# A minibinder against a bacterial GntR family regulator

An isoleucine projects from a helix in the middle of this site, with serine and threonine beside it and a run of charged residues and a leucine farther along. The target is a bacterial transcriptional regulator of the GntR family, and the binder is a 64-residue miniprotein. All structures and binding effects described here come from computation, and none has been measured.

Target sequence: MNSTLHISQADSRPMYLQIMEQIRARIASGDWAAGRELPSIRALAASVNVSVITVKRAYLELEQEGVIVTRHGKGSFVAESGSTARELQLQKLDEHLRGAADIARQLGLSSDELLGRLRGIYPPVKPR

Starting binder: SAEELVALLNEQDENFVLAYFKEKFGVSSKKEALKALLAMLKGMSEVEQIRAIDDIMEEGRRNQ

Predicted structure:
Amino acid sequence: MNSTLHISQADSRPMYLQIMEQIRARIASGDWAAGRELPSIRALAASVNVSVITVKRAYLELEQEGVIVTRHGKGSFVAESGSTARELQLQKLDEHLRGAADIARQLGLSSDELLGRLRGIYPPVKPR
Amino acid sequence: SAEELVALLNEQDENFVLAYFKEKFGVSSKKEALKALLAMLKGMSEVEQIRAIDDIMEEGRRNQ
Repeated sequence: MNSTLHISQADSRPMYLQIMEQIRARIASGDWAAGRELPSIRALAASVNVSVITVKRAYLELEQEGVIVTRHGKGSFVAESGSTARELQLQKLDEHLRGAADIARQLGLSSDELLGRLRGIYPPVKPR
Repeated sequence: SAEELVALLNEQDENFVLAYFKEKFGVSSKKEALKALLAMLKGMSEVEQIRAIDDIMEEGRRNQ
């Protein structure tokens, strides 16, 4: 079981975004169920060796997105609505697709050529 | 509060980031940099304060 978040200095994204993404991923996978209490800000900061302020920012942003809720004197918890985490991951996916489309436009690729390249990277998965 | 956030930043001095704050605020000591930071945070909401401090820390990290 991998419960430890991984923060990379080589990643071009700010550290708070890396923390947010990994928390969203655990919620989306079900590893962190609705209503679960998150680690305290200090505990998580110590665990991944980042500033408490950076973790505070990550939790603040997740709360503003509705992904987590803070209960006075009791901590932060996964929101009962998992749809918010999925919607935010879909928004992130759309941002990457937009970047790819911009590059494809610069290269003169047709929409079909771009889709073909995506199929090679992300082929169909068998239905379960 | 701003005072709590500055205290937290002071505990995290290993990244520093306080060296970058000294450059950003044009001061030569950690104490003066923290004072300048606290003055900058006055009038901001808690959300704005957290974002501002983390943005400066990220800038400092990238300028190492």

The starting binder meets the target with helices 1 and 4. Its L8, L9, I53 and M57 gather around target I53, and its I50 lies across target K56, R57 and L60. Binder D54 and D55 form salt bridges with target R57, while binder R51 pairs with target E61 and binder E11 with target R42. The two chains share several residue numbers, but substitutions always refer to the binder. Each variant is built on the running best and compared with it.

## Around target L60 and I53, and binder helix 2

Variant 1 combines L18V and V47T. Binder L18, in helix 2, has no lasting contact with the target, and V47, in helix 4, rests on target L60. The variant ranks about level with the starting design, which remains the running best. V18 stays clear of the target and T47 still meets L60. Threonine has nearly the shape of valine, which may be enough to preserve that contact.

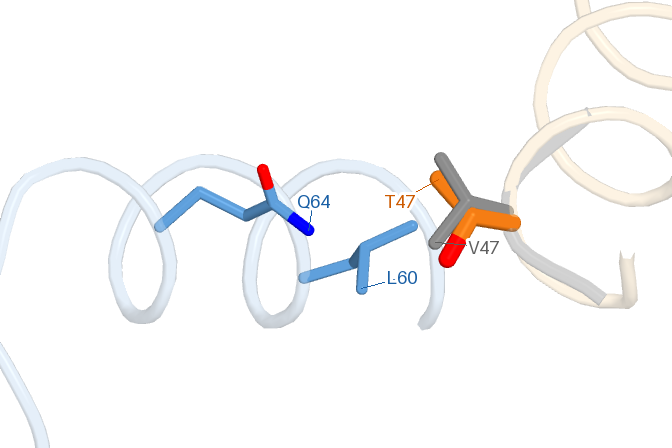
V47T near target L60 and Q64, with the old side chain in gray, the new one in orange and target residues in blue. Only one of the repeated predictions is pictured each time, with dashes for its possible hydrogen bonds; the text counts only contacts that most of the models share.

Variant 2 makes I53L, where the binder's isoleucine lies against target I53. The predicted effect is neutral, and the substitution is not kept. Leucine reaches the same partner, although binder L9 loses its own contact with target I53. In this background, the two nonpolar isomers appear to serve about equally.

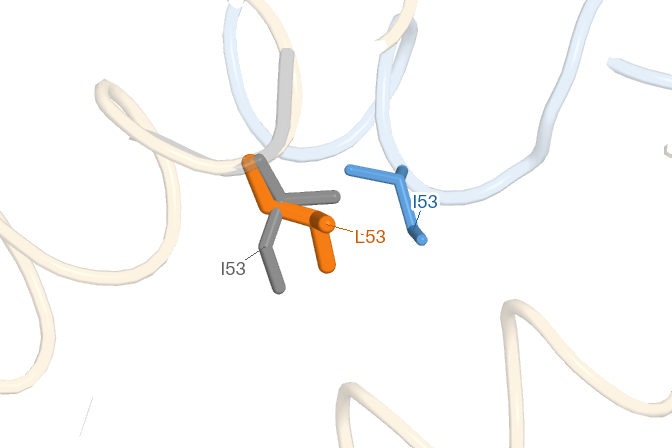
I53L in the binder, next to target I53.

Variant 3 takes L18V alone, shortening the helix 2 leucine that sits away from the target. Predicted binding is essentially unchanged, and L18 stays. The valine makes no persistent target contact either, so the interface has little to gain or lose.

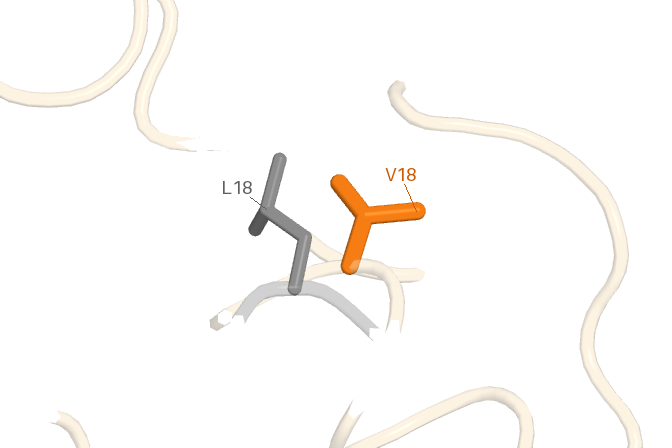
L18V, with no target residue near enough to be drawn.

Variant 4 takes V47T alone, at the valine that touches target L60. It ranks about the same as the running best and is set aside. T47 keeps the L60 contact. Binder L9 loses touch with target I53, and the salt bridge from binder E11 to target R42 disappears, without an evident cost.

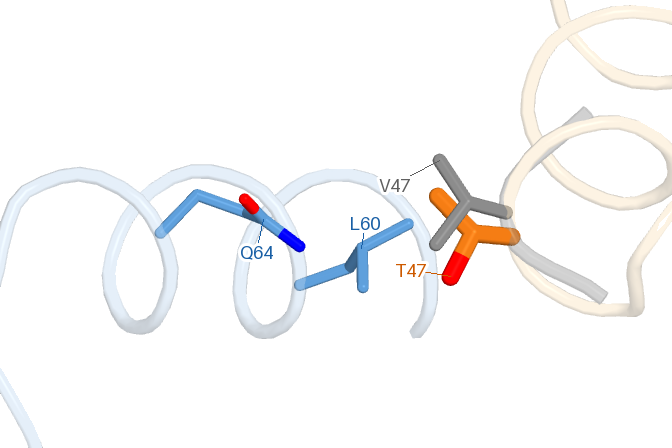
V47T beside target L60 and Q64.

## Helix 4 along the target helix

Variant 5 introduces I50E. Binder I50 is nestled against target K56, R57 and L60. The predicted effect is strongly negative, and the substitution is dropped. The variant cannot be placed on the target with confidence, so its contacts are unknown. Lysine and arginine might seem to invite an acid, but their long stems are hydrocarbon. Together with L60, they probably form a surface better covered by a largely nonpolar group than by a carboxylate.

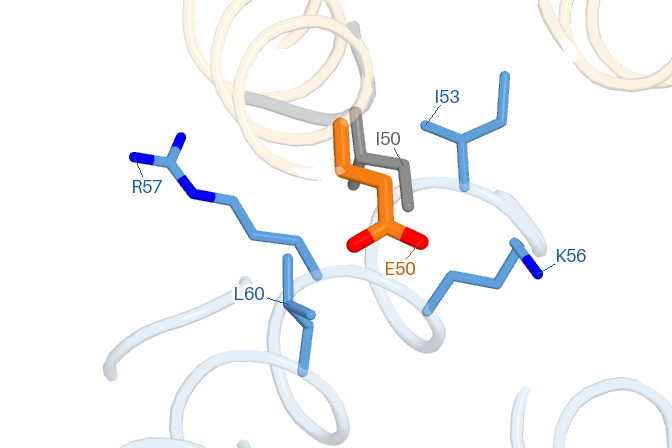
I50E near target I53, K56, R57 and L60, with the variant laid onto the earlier design's pose.

Variant 6 pairs I50Y with E58Q. Binder I50 covers target K56, R57 and L60, while E58 lies against target P14. The pair is predicted to strengthen binding and becomes the running best. Y50 keeps the isoleucine's partners and extends to target I53, whereas Q58 only grazes target M15. Binder L5 gains a contact with target I53, E46 with L60, and V47 with E61. The broad ring plausibly covers more of the target helix, but the gain cannot be assigned to either substitution alone.

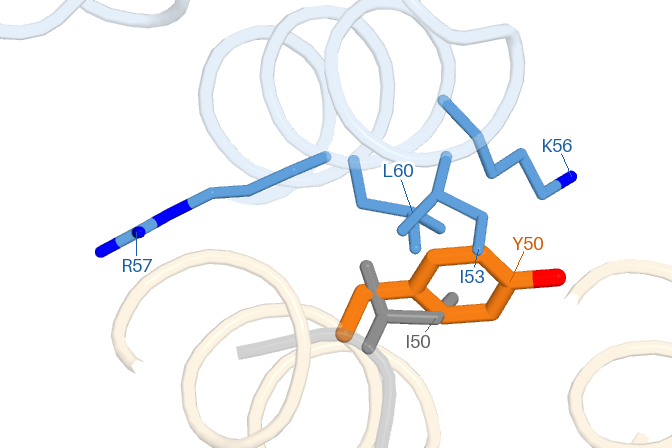
I50Y among target I53, K56, R57 and L60.

Variant 7 makes M57F, replacing a methionine that leans on target I53. It ranks worse, so M57 stays. The phenylalanine touches target S51 as well as I53, but the salt bridge between binder E11 and target R42 is lost. A rigid ring may fit this spot less easily than a flexible methionine, even though it reaches more of the target.

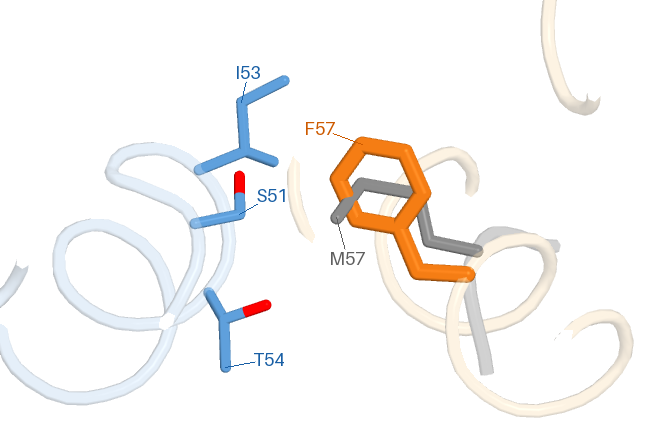
M57F beside target S51, I53 and T54.

Variant 8 enlarges the ring at position 50 with Y50W. The tyrosine spans target I53, K56, R57 and L60. The substitution is predicted to weaken binding greatly and is not kept. W50 holds on to I53 and R57 but trades K56 and L60 for target P14 and Y16. Binder M57 picks up target S51, while V47 leaves target L60 and E61, and R51 no longer lies against E61. The larger ring seems to shift the binder and loosen the L60 end of the interface.

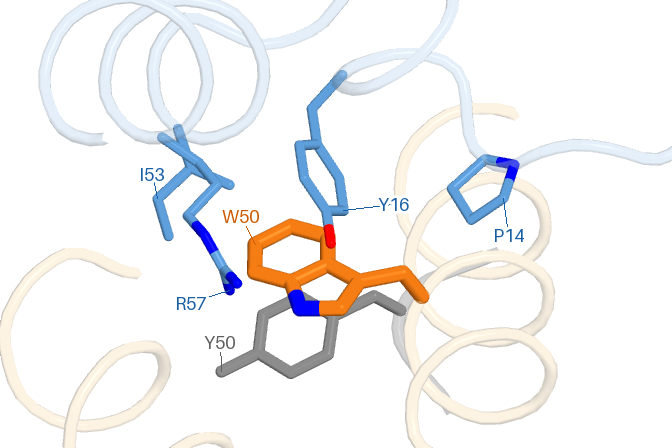
Y50W with target P14, Y16, I53 and R57, the old binder laid onto the new pose.

## The loop beside target S51

Variant 9 makes E14D in the loop after binder helix 1, where the glutamate just brushes target S51. The predicted effect is positive, and this becomes the running best, carrying I50Y, E58Q and E14D. The aspartate has no stable target contact, so direct contacts do not explain the gain. The shorter side chain may suit the loop's shape. In this running best, binder Q12 hydrogen bonds to target S51 and binder Q58 to target T54.

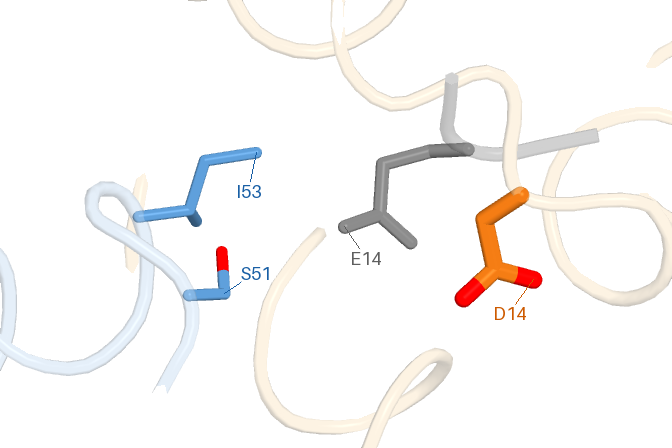
E14D near target S51 and I53.

## The flanks and center of the interface

Variant 10 combines L5F and V47M. Binder L5 touches target I53, and V47 touches target L60 and E61. It ranks far worse, and neither substitution is kept. F5 still meets I53, and M47 adds target Q64 to the valine's partners. However, binder L8 comes off target I53, the bond from binder Q12 to target S51 breaks, and binder R51 no longer rests on target E61. The added bulk may push neighboring residues out of place, though either substitution could be responsible.

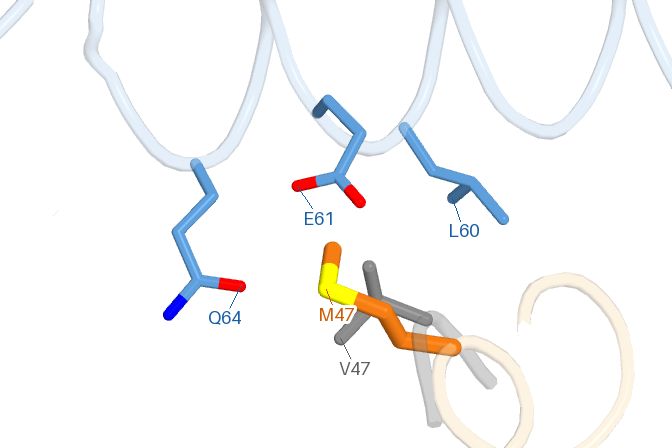
V47M beside target L60, E61 and Q64.

Variant 11 makes Y50I and R51Y. Binder Y50 covers target I53, K56, R57 and L60. Binder R51 forms a salt bridge with target E61 and a hydrogen bond with Q64, while lying against the like-charged R57. The predicted effect is large and negative, so the running best stands. I50 touches only R57, and Y51 lies on R57 and E61, hydrogen bonding to the latter. Binder L5, M57 and Q58 gain target K56, S51 and P14 respectively, but E46 leaves target L60 and Q58 loses its bond to T54. Removing the like-charge pairing apparently cannot offset the smaller footprint at 50 and the lost salt bridge, whose separate costs are unknown.

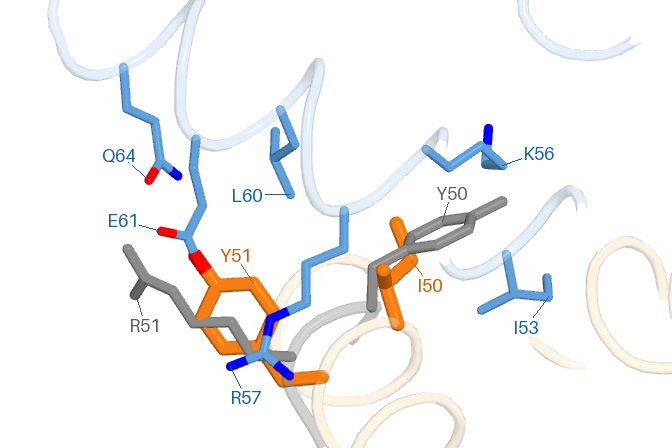
R51Y and Y50I with target I53, K56, R57, L60, E61 and Q64.

Variant 12 makes R61M, near the end of helix 4, where the arginine rests on target M15. It is predicted to weaken binding, and R61 is retained. The methionine touches M15 too, so the contacts offer no clear reason. Arginine may simply be better at a partly exposed edge, with its stem on the target and its charge in water.

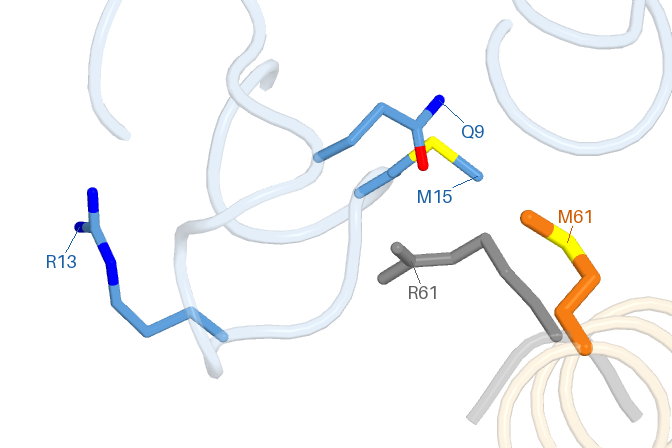
R61M near target Q9, R13 and M15.

Variant 13 joins L5F with Q58M. Binder L5 lies on target I53, and Q58 hydrogen bonds to target T54. This pair ranks much worse and is discarded. F5 has no consistent target contact, and M58 only skims target P14. Methionine lacks the amide that bonded to the threonine hydroxyl, so a polar contact goes along with a nonpolar one. L5F is now shared by two poor variants, which casts suspicion on it without isolating its effect.

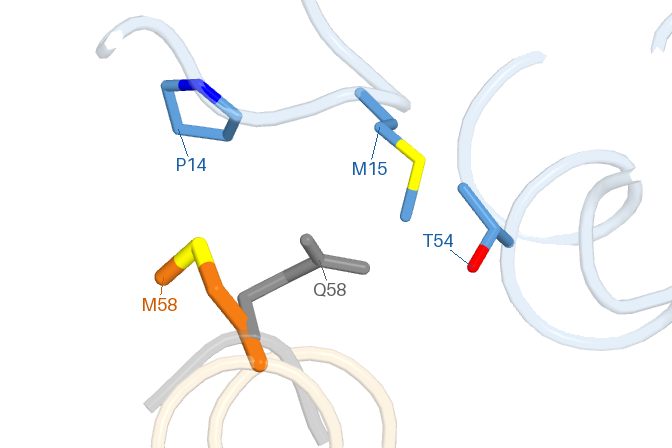
Q58M near target P14, M15 and T54.

Variant 14 makes Y50H and Q58D, changing the ring across target I53, K56, R57 and L60 and the amide bonded to target T54. Binding is predicted to weaken sharply, and neither change goes forward. No reliable bound arrangement emerges. Histidine is smaller and more polar than tyrosine, and aspartate is shorter than glutamine and charged, so either could plausibly undermine the fit.

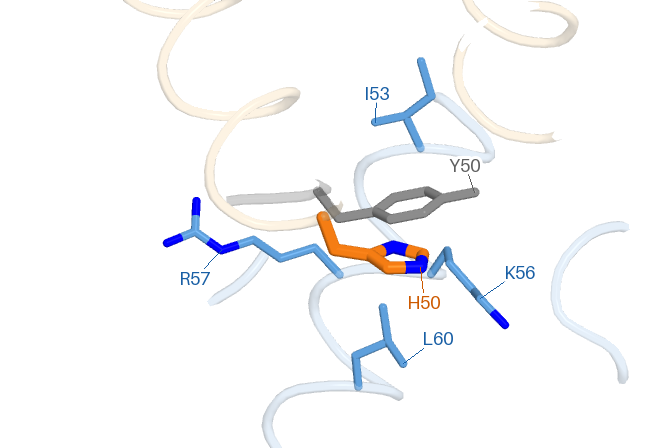
Y50H near target I53, K56, R57 and L60, with the variant laid onto the earlier design's pose.

## Target V52 and I53, and the patch around E61

Variant 15 makes L8V in helix 1, where the leucine sits against target V52 and I53. The predicted effect is negative, and L8 stays. Valine keeps both partners, but binder Q12 loses its hydrogen bond to target S51. Valine is shorter and branches next to the backbone, which may alter the fit and is generally less favorable in a helix.

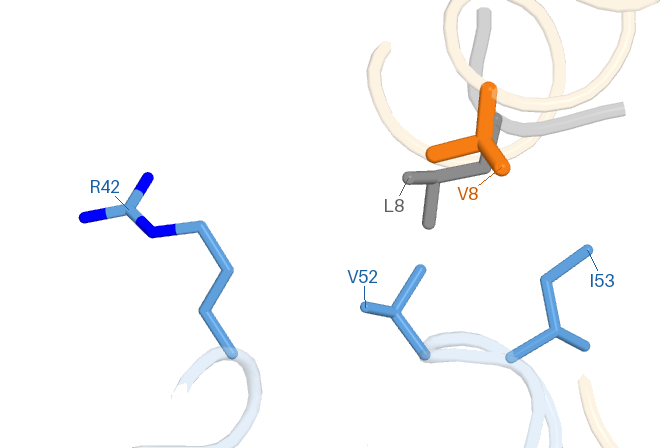
L8V beside target R42, V52 and I53.

Variant 16 combines V47E and R51Q. Binder V47 touches target L60 and E61, and R51 lies along target R57 while bonding to E61 and Q64. The variant ranks far below the running best and is dropped. Its position on the target is too uncertain for contacts to be read. The pair brings a negative charge toward target E61 and removes the positive charge that matched it, so repulsion is a reasonable guess.

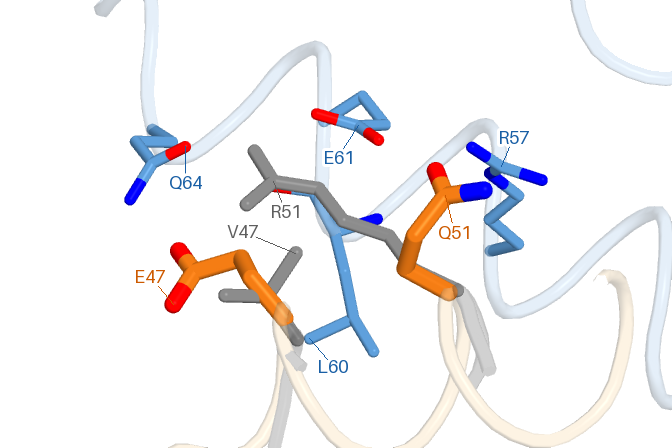
R51Q and V47E near target R57, L60, E61 and Q64, with the variant laid onto the earlier design's pose.

Variant 17 pairs L8I with R61W. Binder L8 contacts target V52 and I53, and R61 contacts target M15. Together they are predicted to weaken binding, and the running best is unchanged. I8 keeps the leucine's partners, and W61 reaches target Q9 in addition to M15. The hydrogen bonds from binder Q12 to target S51 and from binder Q58 to target T54 both vanish, which may outweigh the wider reach of the tryptophan.

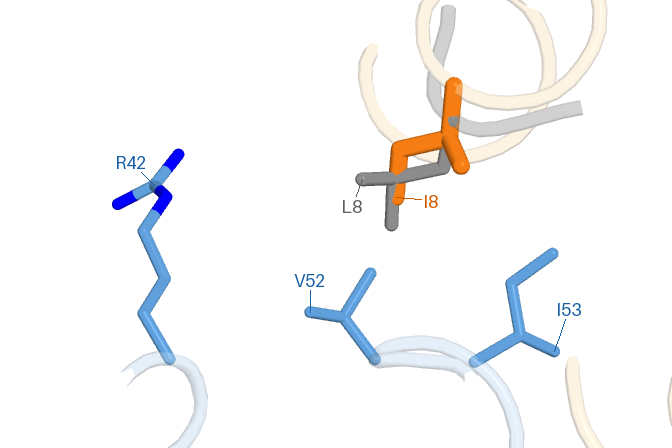
L8I near target R42, V52 and I53.

Variant 18 takes L8I alone, at the leucine on target V52 and I53. It ranks worse and is not kept. Isoleucine touches the same residues, so the difference presumably lies in shape. Like valine, it branches next to the backbone, and both results suggest a preference for leucine's more distant branch. L8I could therefore account for the decline in variant 17, leaving the effect of R61W unclear.

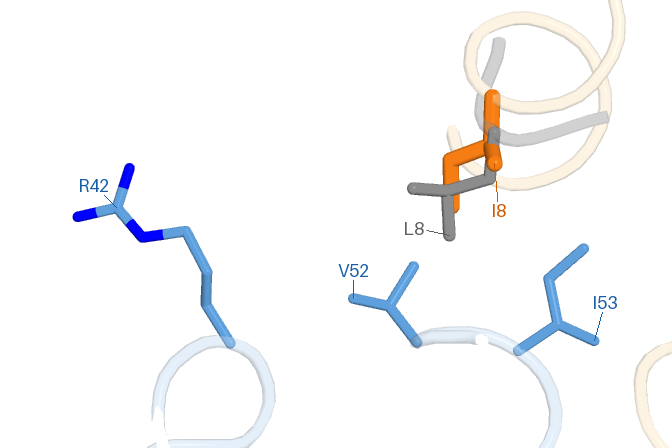
L8I on its own, with target R42, V52 and I53.

Variant 19 revisits I53L, again at the binder isoleucine facing target I53, now with I50Y, E58Q and E14D present. The predicted effect is strongly negative, and the isoleucine stays. Leucine still touches target I53, but binder Q58 loses its bond to target T54, a change that only partly explains so large a drop. The same substitution is neutral in variant 2. With Y50 also pressing on target I53, there may now be less room for a different shape.

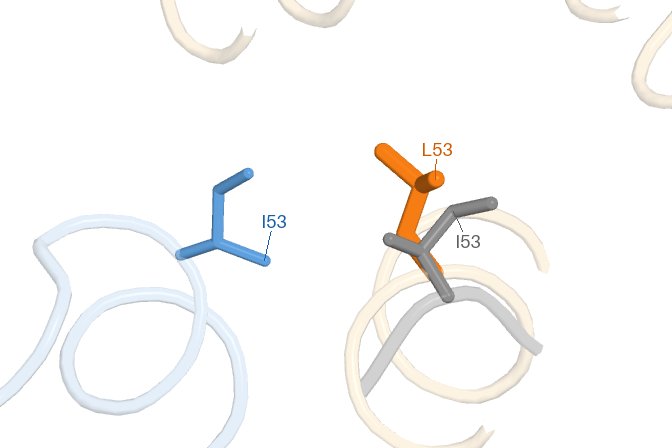
I53L in the later binder, facing target I53.

## What the target wants from a binder

The best design overall is variant 9, with E14D, I50Y and E58Q. It ranks far better than the start, and its interface is predicted with confidence.

Final binder: SAEELVALLNEQDDNFVLAYFKEKFGVSSKKEALKALLAMLKGMSEVEQYRAIDDIMQEGRRNQ

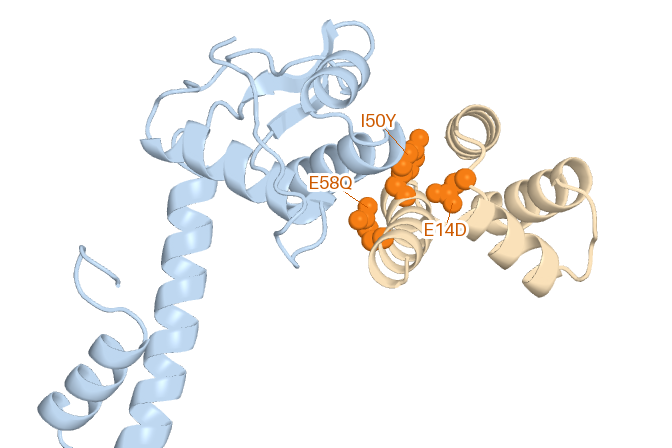
The final complex, with the target in pale blue, the binder in pale orange and the side chains that differ from the start as orange spheres.

The predictions favor a closely fitted nonpolar collar around target I53, made of binder L5, L8, L9, I53 and M57. Shape matters here as well as hydrophobicity. Leucine is preferred at 8, methionine over phenylalanine at 57, and isoleucine at 53 in the improved background. At binder position 50, the best design uses tyrosine to span target I53, K56, R57 and L60, with E46 and V47 covering the L60 end.

Around this center, the favored design matches polar groups to the target. Binder D54 and D55 pair with target R57, and binder E11 with target R42, although these residues are never varied. Binder R51 engages target E61 and Q64, while binder Q12 bonds to target S51, and binder D54 and Q58 to target T54. At the edges, the predictions prefer arginine to methionine at binder position 61 and aspartate to glutamate at 14.

They argue most clearly against glutamate or tryptophan at binder position 50. Phenylalanine at 5, methionine or glutamate at 47, histidine at 50, and replacing R51 or Q58 also look unfavorable, though only on the evidence of paired substitutions. Larger side chains that reach extra target residues repeatedly accompany a worse ranking, so the predictions favor keeping the existing fit and its hydrogen bonds over adding bulk.